The target is a helix-turn-helix protein from Bacillota, or possibly one domain of it: MSDFNLEYIARRRKELKLSSIEMAKLLGFSNGSVYWKYEHGVYKFNADKLPLLAQALKCKISHFYTFRLAKTESEA

The starting binder is an antibody Fv: VH: EVQLVESGGGLVQPGGSLRLSCAASGFTFSKYAMNWVRQAPGKGLEWVGEILDEDDDGTTHYAESVKGRFTISRDDSKNSLYLQMNSLKTEDTAVYYCARLAGPDRDTGEGGGGLDPWGQGTTVTVSS VL: DIVMTQTPLSLSVTPGQPASISCKSSQSFEDDVGDPPYNWVLQKPGQSPQRLIYELSKRASGVPDRFSGSGSGTDFTLKISRVEAEDVGVYYCMQDFDYPTFGQGTKLEIK

A model of the two together, with the target as the first chain:
């Protein structure tokens, strides 16, 4: 249905000039390498982390999902 | 073909320095975290350190046994990973491997995780 | 430090017979990730290590289906349903949640 948009998360982090170390601190991860693995799809973000991720990236949870291209414009 | 090739190993005296290189090909090097792993003669595998991709300013982490003596760097324009080893000790004698942290492959659907591929290794011998 | 403890350290198997290698992690990752970050690595004689199993039970590309990984909590196992001569080498368990740490290795030989 919708895809979790790791590319958006990476782009937004860079727009805000946040490092993986800073993201790890905001999300309660042990170090930046752990955050990096989430952002690169080695680990899947837990749903319980999404509100904090949205807060750290100053965005909405809905921004993490790719739903516009397939569902809103091309659905019959 | 995805490939990693280490070079720069050799014989060095205790207290000396050596720089290892790892040439990558067949994948977009700049998008992957890279690792160094070593294997002392007749022993098992020991993680040495990692470097994240350039999007994370190349953040590095090291095993306690090498912290302060070894430095990992990368040059994404040359698809190359480096290990600068200073203040070498006899216990640093090992075959040194570079290895890529595997990521998800969107083209094949293969999941990520673990170290893949590994290079062939380059031998460092530290002795008087 | 996450310690990986492997048993047995040496295994001698008749061709065609099964083999089993156990690994125990000093801590669990069930609360942190959905897929456990447990891996198996094979180093054949005179070769560099190669990825065998990742995410506890997933076979790397090109790995025969006679290899399987399983486990729960801190305990996980590599099984080879029918050992072949090409399976000789040293098997390492590995976790890669934080920084990779390896078990001591299990040398598999054909008797």
């Amino acid at each position: 249905m919708s895809d979790f948009n790791l590319e958006y998360i990476a782009r937004r982090r860079k727009e805000l000039k946040l490092s993986s170390i800073e993201m790890a601190k905001l999300l309660g991860f042990s170090n930046g390498s752990v955050y990096w693995k989430y952002e690169h799809g080695v680990y899947k973000f837990n749903a319980d982390k999404l509100p904090l991720l949205a807060q750290a990236l100053k965005c909405k949870i809905s921004h993490f999902y790719t739903f516009r291209l397939a569902k809103t414009e091309s659905e019959a | 073909e995805v490939q990693l090739v280490e070079s720069g190993g050799g014989l060095v005296q205790p207290g000396g320095s050596l720089r290892l290189s790892c040439a990558a090909s067949g994948f977009t090097f700049s998008k992957y975290a890279m690792n160094w792993v070593r294997q002392a003669p007749g022993k098992g595998l020991e993680w040495v350190g990692e470097i994240l991709d350039e999007d994370d300013d190349g953040t590095t982490h090291y095993a306690e046994s090498v912290k302060g003596r070894f430095t990992i760097s990368r040059d994404d324009s040359k698809n190359s990973l480096y290990l600068q080893m200073n203040s070498l000790k006899t216990e640093d004698t090992a075959v040194y491997y570079c290895a890529r942290l595997a990521g998800p492959d969107r083209d094949t659907g293969e999941g990520g995780g673990g170290l893949d591929p590994w290079g062939q290794g380059t031998t460092v011998t530290v002795s008087s | 430090d996450i310690v990986m403890t492997q048993t047995p350290l040496s295994l001698s198997v008749t061709p065609g017979q099964p083999a089993s290698i156990s690994c125990k992690s000093s801590q669990s990752f069930e609360d942190d990730v959905g897929d456990p970050p447990y891996n198996w690595v094979l180093q054949k004689p005179g070769q560099s290590p190669q990825r065998l199993i990742y995410e506890l039970s997933k076979r790397a590309s090109g790995v025969p289906d006679r290899f399987s990984g399983s486990g729960s909590g801190t305990d996980f196992t590599l099984k080879i349903s029918r050992v072949e001569a090409e399976d000789v080498g040293v098997y390492y368990c590995m976790q890669d949640f934080d920084y990779p740490t390896f078990g001591q290795g299990t040398k598999l030989e054909i008797k």

The target's site comprises helix residues Arg13, Lys14, Ser20 and Ile21, neighbouring Ser19, and much of the loop-helix-loop stretch from Phe29 to Lys44. Numbering is sequential along each chain. Nothing here is measured; structures and outcomes alike come from a prediction model.

Would heavy-chain Ala33Asp disrupt binding to the target?

Result: Yes, predicted binding weakens. The mutation adds charge to CDR-H1, but neither version can be placed reliably on the target, so contacts offer no explanation. The starting design remains the current lead.

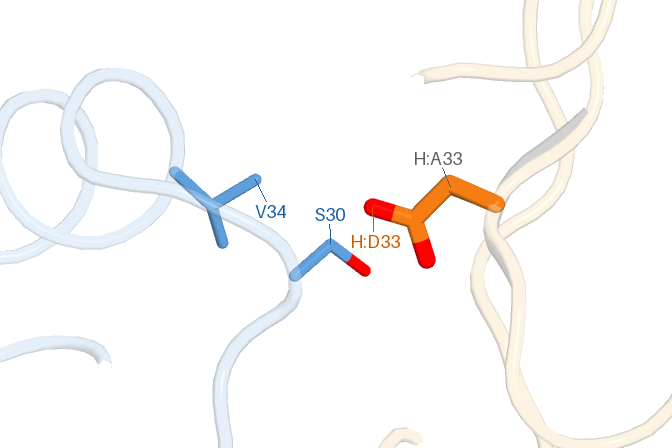
Heavy-chain Ala33Asp near target Ser30 and Val34, with the old binder laid onto the new pose (old side chain gray, new orange, target residues blue). Here and below, any dashes link polar atoms that lie close in one sampled model; some don't hold up in repeat predictions, and the text doesn't count them.

Is it true that heavy-chain Asp53Met + heavy-chain Thr59Glu + light-chain Tyr99His binds more poorly than the current lead?

Result: Yes, it is predicted to. These CDR-H2 and CDR-L3 mutations leave the binding mode uncertain, and their effects cannot be separated. None is kept.

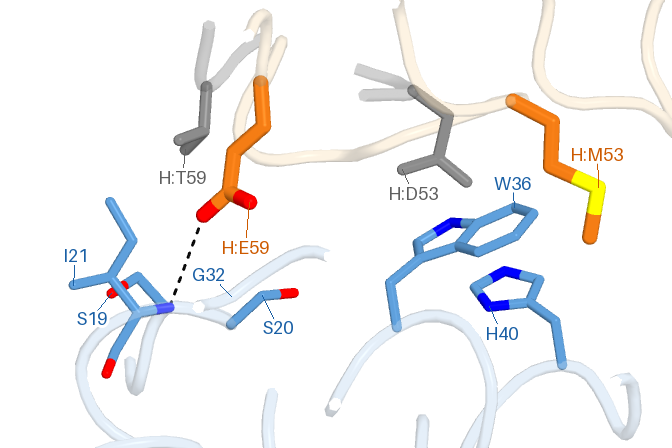
Heavy-chain Asp53Met + Thr59Glu near target Ser20, Ile21, Trp36 and His40.

In which direction does heavy-chain Glu54Ser + heavy-chain Leu101Gln + light-chain Asp32Glu push binding?

Result: Upward in the prediction, making this candidate the current lead. A defined interface now appears. Light-chain Glu32 in CDR-L1 rests against target Phe29 and hydrogen-bonds to target Ser30 and, through its own backbone, Tyr38. Heavy-chain Gln101 in CDR-H3 meets target Trp36, while heavy-chain Ser54 makes no lasting contact. Glutamate's extra reach may help, though no mutation is isolated.

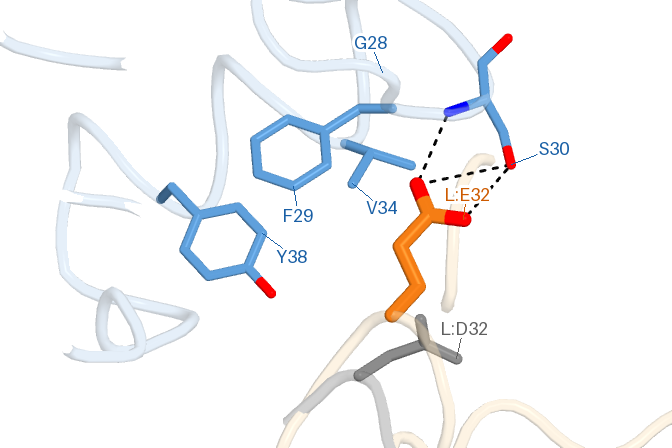
Light-chain Asp32Glu near target Phe29, Ser30 and Tyr38.

Would heavy-chain Tyr32Phe + Leu52Phe + Gly112Thr disrupt binding?

Result: Yes, modelled binding weakens, and the lead stands. In the lead, heavy-chain Leu52 lies against target Trp36, heavy-chain Tyr32 grazes it, and heavy-chain Gly112 brushes target Val42. The candidate has no dependable placement; added bulk at 52 or 112 may crowd the interface.

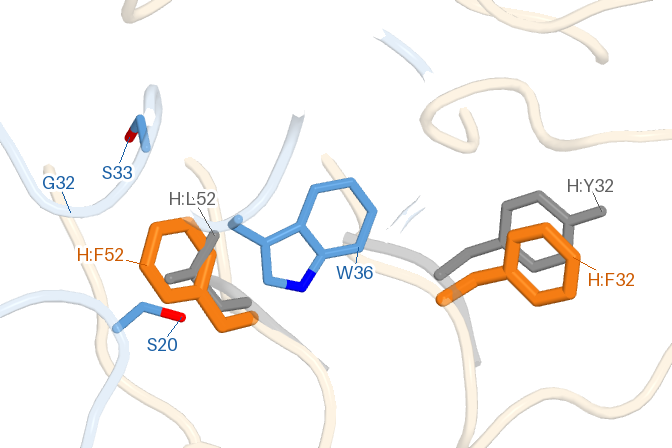
Heavy-chain Leu52Phe + Tyr32Phe near target Ser33 and Trp36.

A colleague expects heavy-chain Ala33Val to bind more poorly than the current lead. Does it?

Result: Yes, by prediction, so alanine stays. Its methyl group sits against target Trp36, and with valine the pose becomes uncertain. There is probably little room for a branched side chain.

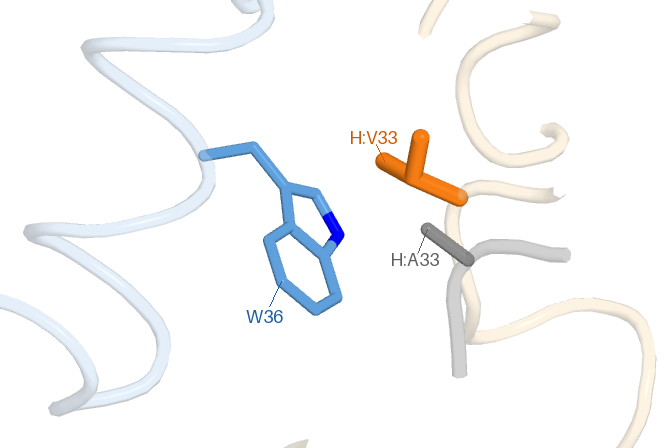
Heavy-chain Ala33Val beside target Trp36.

Which way does heavy-chain Leu52Ile move binding?

Result: Downward in the model, so leucine stays. Leucine fits against target Trp36, whereas isoleucine yields no trustworthy pose. The two are equal in size, suggesting that where the side chain branches matters.

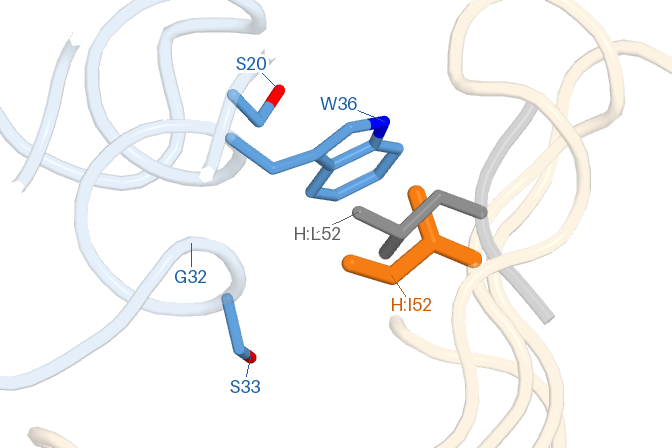
Heavy-chain Leu52Ile near target Ser33 and Trp36.

Would heavy-chain Ala102Met + heavy-chain Gly113Ile + light-chain Glu32Phe disrupt binding?

Result: Yes, predicted binding falls sharply, and the candidate is dropped. Its placement is unresolved. Phenylalanine cannot reproduce glutamate's side-chain hydrogen bonds to target Ser30, and small CDR-H3 residues that skim target Val42 become bulky. Either change could contribute.

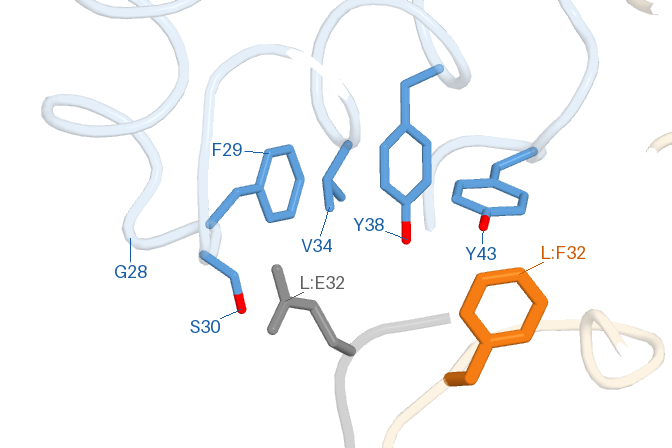
Light-chain Glu32Phe, laid onto the earlier pose, near target Phe29, Ser30 and Tyr38.

Is it true that light-chain Gly34Glu binds more poorly than the current lead?

Result: No, it is predicted to bind more strongly and becomes the current lead. Glycine at this CDR-L1 position has no consistent partner, whereas glutamate reaches target Asn46. The longer side chain plausibly extends the interface's edge.

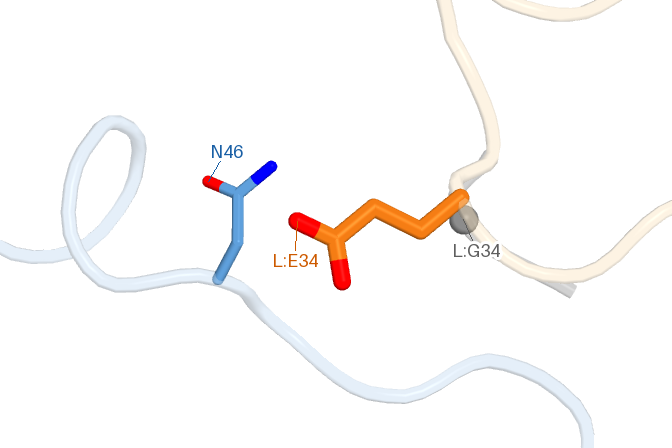
Light-chain Gly34Glu beside target Asn46.

In which direction does light-chain Phe97Tyr push binding?

Result: Steeply downward in the prediction, so phenylalanine stays. This CDR-L3 ring keeps its contact with target Val34 and its backbone hydrogen bonds, but trades packing against target Ser30 for Tyr43. Light-chain Tyr99 gains target Asn31, while light-chain Glu32 loses its Phe29 contact and Ser30 hydrogen bonds on the target. The added hydroxyl seems to unsettle that neighbouring network.

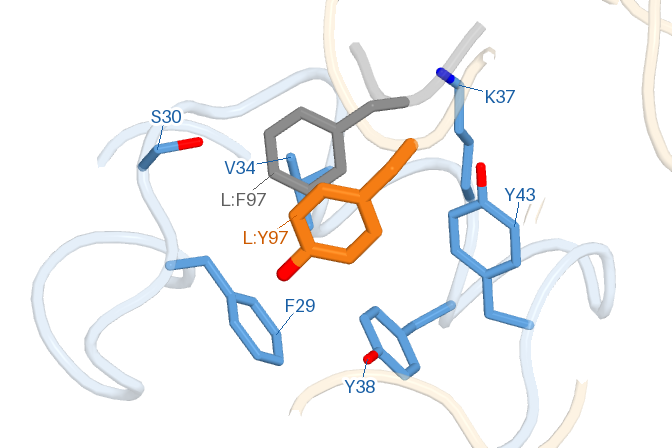
Light-chain Phe97Tyr near target Phe29, Ser30, Val34 and Tyr43.

Would heavy-chain Asp56Glu + light-chain Glu32Asp disrupt binding?

Result: Yes, severely in the model, and neither is kept. In the lead, heavy-chain Asp56 in CDR-H2 hydrogen-bonds to target Ser20, as light-chain Glu32 does to target Ser30. The candidate preserves both charges yet cannot be placed reliably, suggesting that length matters at one or both positions.

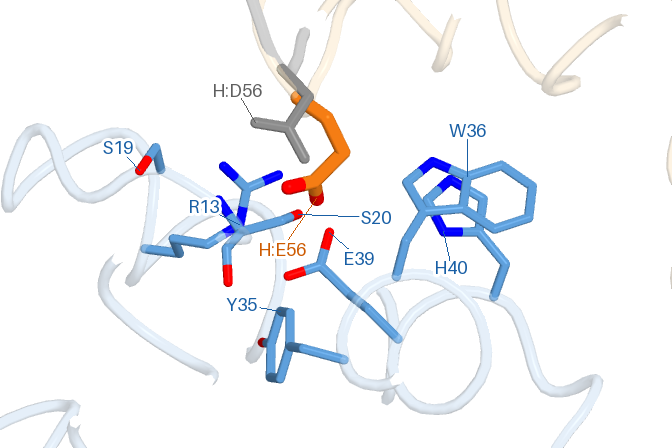
Heavy-chain Asp56Glu, laid onto the earlier pose, near target Arg13, Ser19 and Ser20.

A colleague expects heavy-chain Ala33Gly + Gly103Leu to bind more poorly than the current lead. Does it?

Result: No, predicted binding is far stronger, and this becomes the current lead. Where glycine has no stable contact, heavy-chain Leu103 in CDR-H3 nestles against target Trp36 and His40. Heavy-chain Gly33 only grazes that tryptophan, and light-chain Val33 gains contact with target Tyr38. Covering aromatic surface with leucine is a plausible benefit, but the mutations are not tested separately.

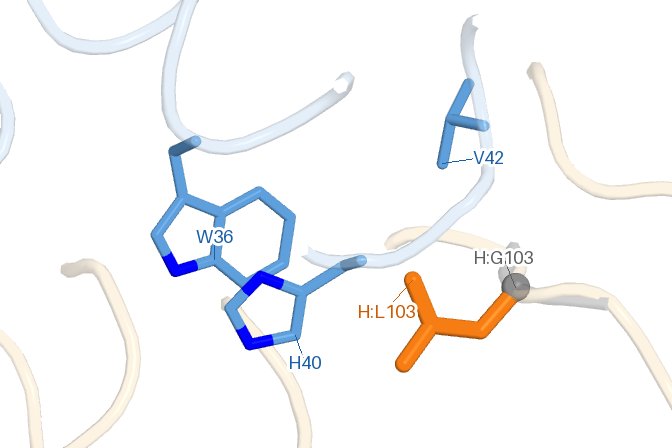
Heavy-chain Gly103Leu near target Trp36, His40 and Val42.

Which way does heavy-chain Asp53Trp move binding?

Result: Far downward, as computed, so aspartate stays. This CDR-H2 residue touches target Trp36 and hydrogen-bonds to it and His40. Tryptophan leaves no credible pose, probably because a bulky ring replaces a compact hydrogen-bond acceptor.

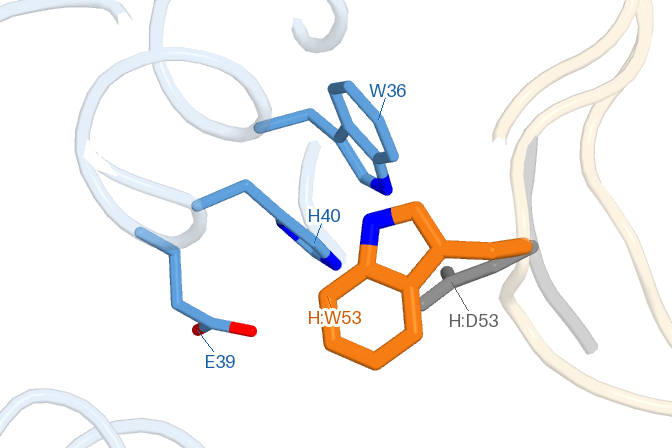
Heavy-chain Asp53Trp, laid onto the earlier pose, near target Trp36, Glu39 and His40.

Would heavy-chain Gln101Ser + light-chain Phe97Tyr disrupt binding?

Result: Yes, predicted binding weakens, and the lead stands. Serine still meets target Trp36, and the heavy chain gains contacts with target Arg13 and Ile21. However, light-chain Glu32 again loses its Phe29 contact and Ser30 hydrogen bonds on the target. This echoes Phe97Tyr alone and points to the tyrosine; serine's own effect is unclear.

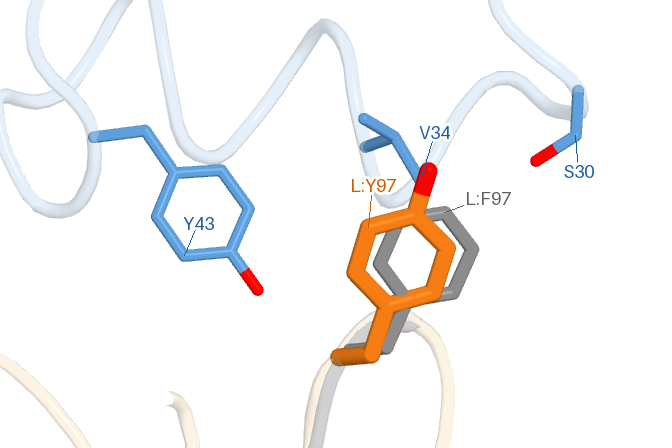
Light-chain Phe97Tyr near target Ser30, Val34 and Tyr43.

Is it true that light-chain Tyr99Asn binds more poorly than the current lead?

Result: Yes, much more poorly in the model, so tyrosine stays. Its CDR-L3 ring leans on target Ser33, whereas asparagine merely brushes target Asn31. Despite new packing elsewhere, hydrogen bonds vanish from heavy-chain His61 to target Ser33 and from light-chain Glu32 to target Ser30's side chain. The ring may brace these polar contacts.

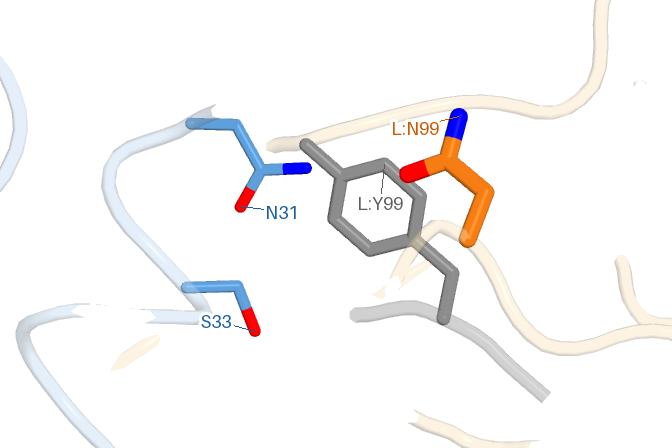
Light-chain Tyr99Asn near target Asn31 and Ser33.

In which direction does light-chain Phe97Val push binding?

Result: Sharply downward in the prediction, so phenylalanine stays. Packing against target Ser30 and Val34 and backbone hydrogen bonds to target Lys37 and Tyr43 give way to glancing contacts. Heavy-chain Thr59 gains target Ile21, but heavy-chain His61 loses its bond to target Ser33. Valine is probably too small for this space.

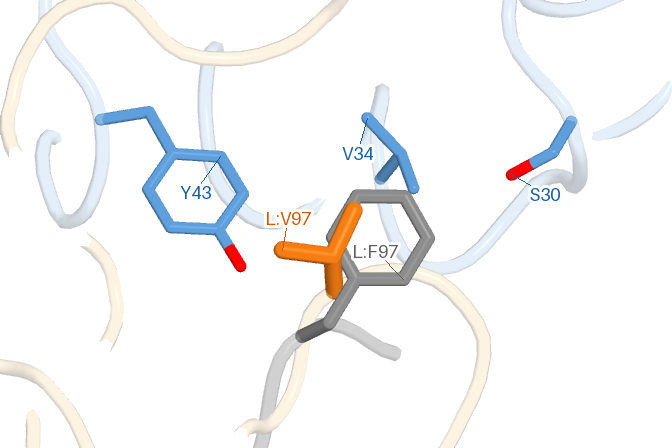
Light-chain Phe97Val near target Ser30, Val34 and Tyr43.

The best design in this series carries heavy-chain Ala33Gly + Glu54Ser + Leu101Gln + Gly103Leu and light-chain Asp32Glu + Gly34Glu. It has a confidently modelled interface and is predicted to bind far better than the start.

Its sequence is: VH: EVQLVESGGGLVQPGGSLRLSCAASGFTFSKYGMNWVRQAPGKGLEWVGEILDSDDDGTTHYAESVKGRFTISRDDSKNSLYLQMNSLKTEDTAVYYCARQALPDRDTGEGGGGLDPWGQGTTVTVSS VL: DIVMTQTPLSLSVTPGQPASISCKSSQSFEDEVEDPPYNWVLQKPGQSPQRLIYELSKRASGVPDRFSGSGSGTDFTLKISRVEAEDVGVYYCMQDFDYPTFGQGTKLEIK

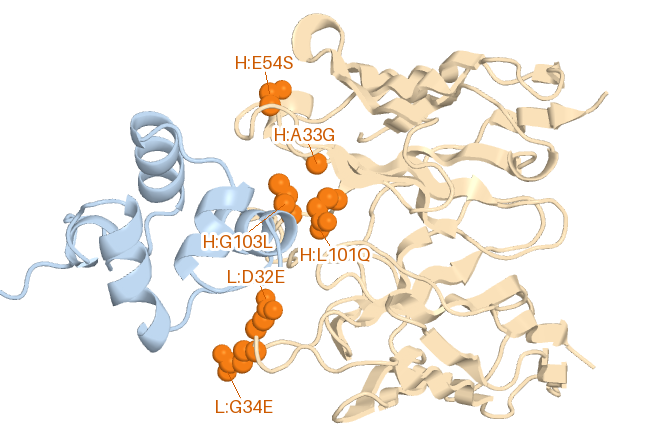
The final complex, with the target pale blue, the binder pale orange and side chains differing from the start as orange spheres.

The predictions favor a close fit around target Trp36, supplied by heavy-chain Leu52, Gln101 and Leu103, with a tiny residue at heavy-chain 33. They also favor short acids in CDR-H2: heavy-chain Asp53 hydrogen-bonds to target Trp36 and His40, heavy-chain Asp55 forms a salt bridge with target Lys14, and heavy-chain Asp56 engages target Arg13 and Ser20.

On the light chain, they favor glutamate at 32 to reach target Ser30, phenylalanine at 97 against target Ser30 and Val34, and tyrosine at 99 against target Ser33, with the CDR-L3 backbone bonding to target Lys37 and Tyr43. They argue against enlarging heavy-chain 33 or 53, changing the branching at heavy-chain 52, shrinking either CDR-L3 ring, or adding a hydroxyl at light-chain 97. At these positions, even a close chemical relative can cost predicted binding.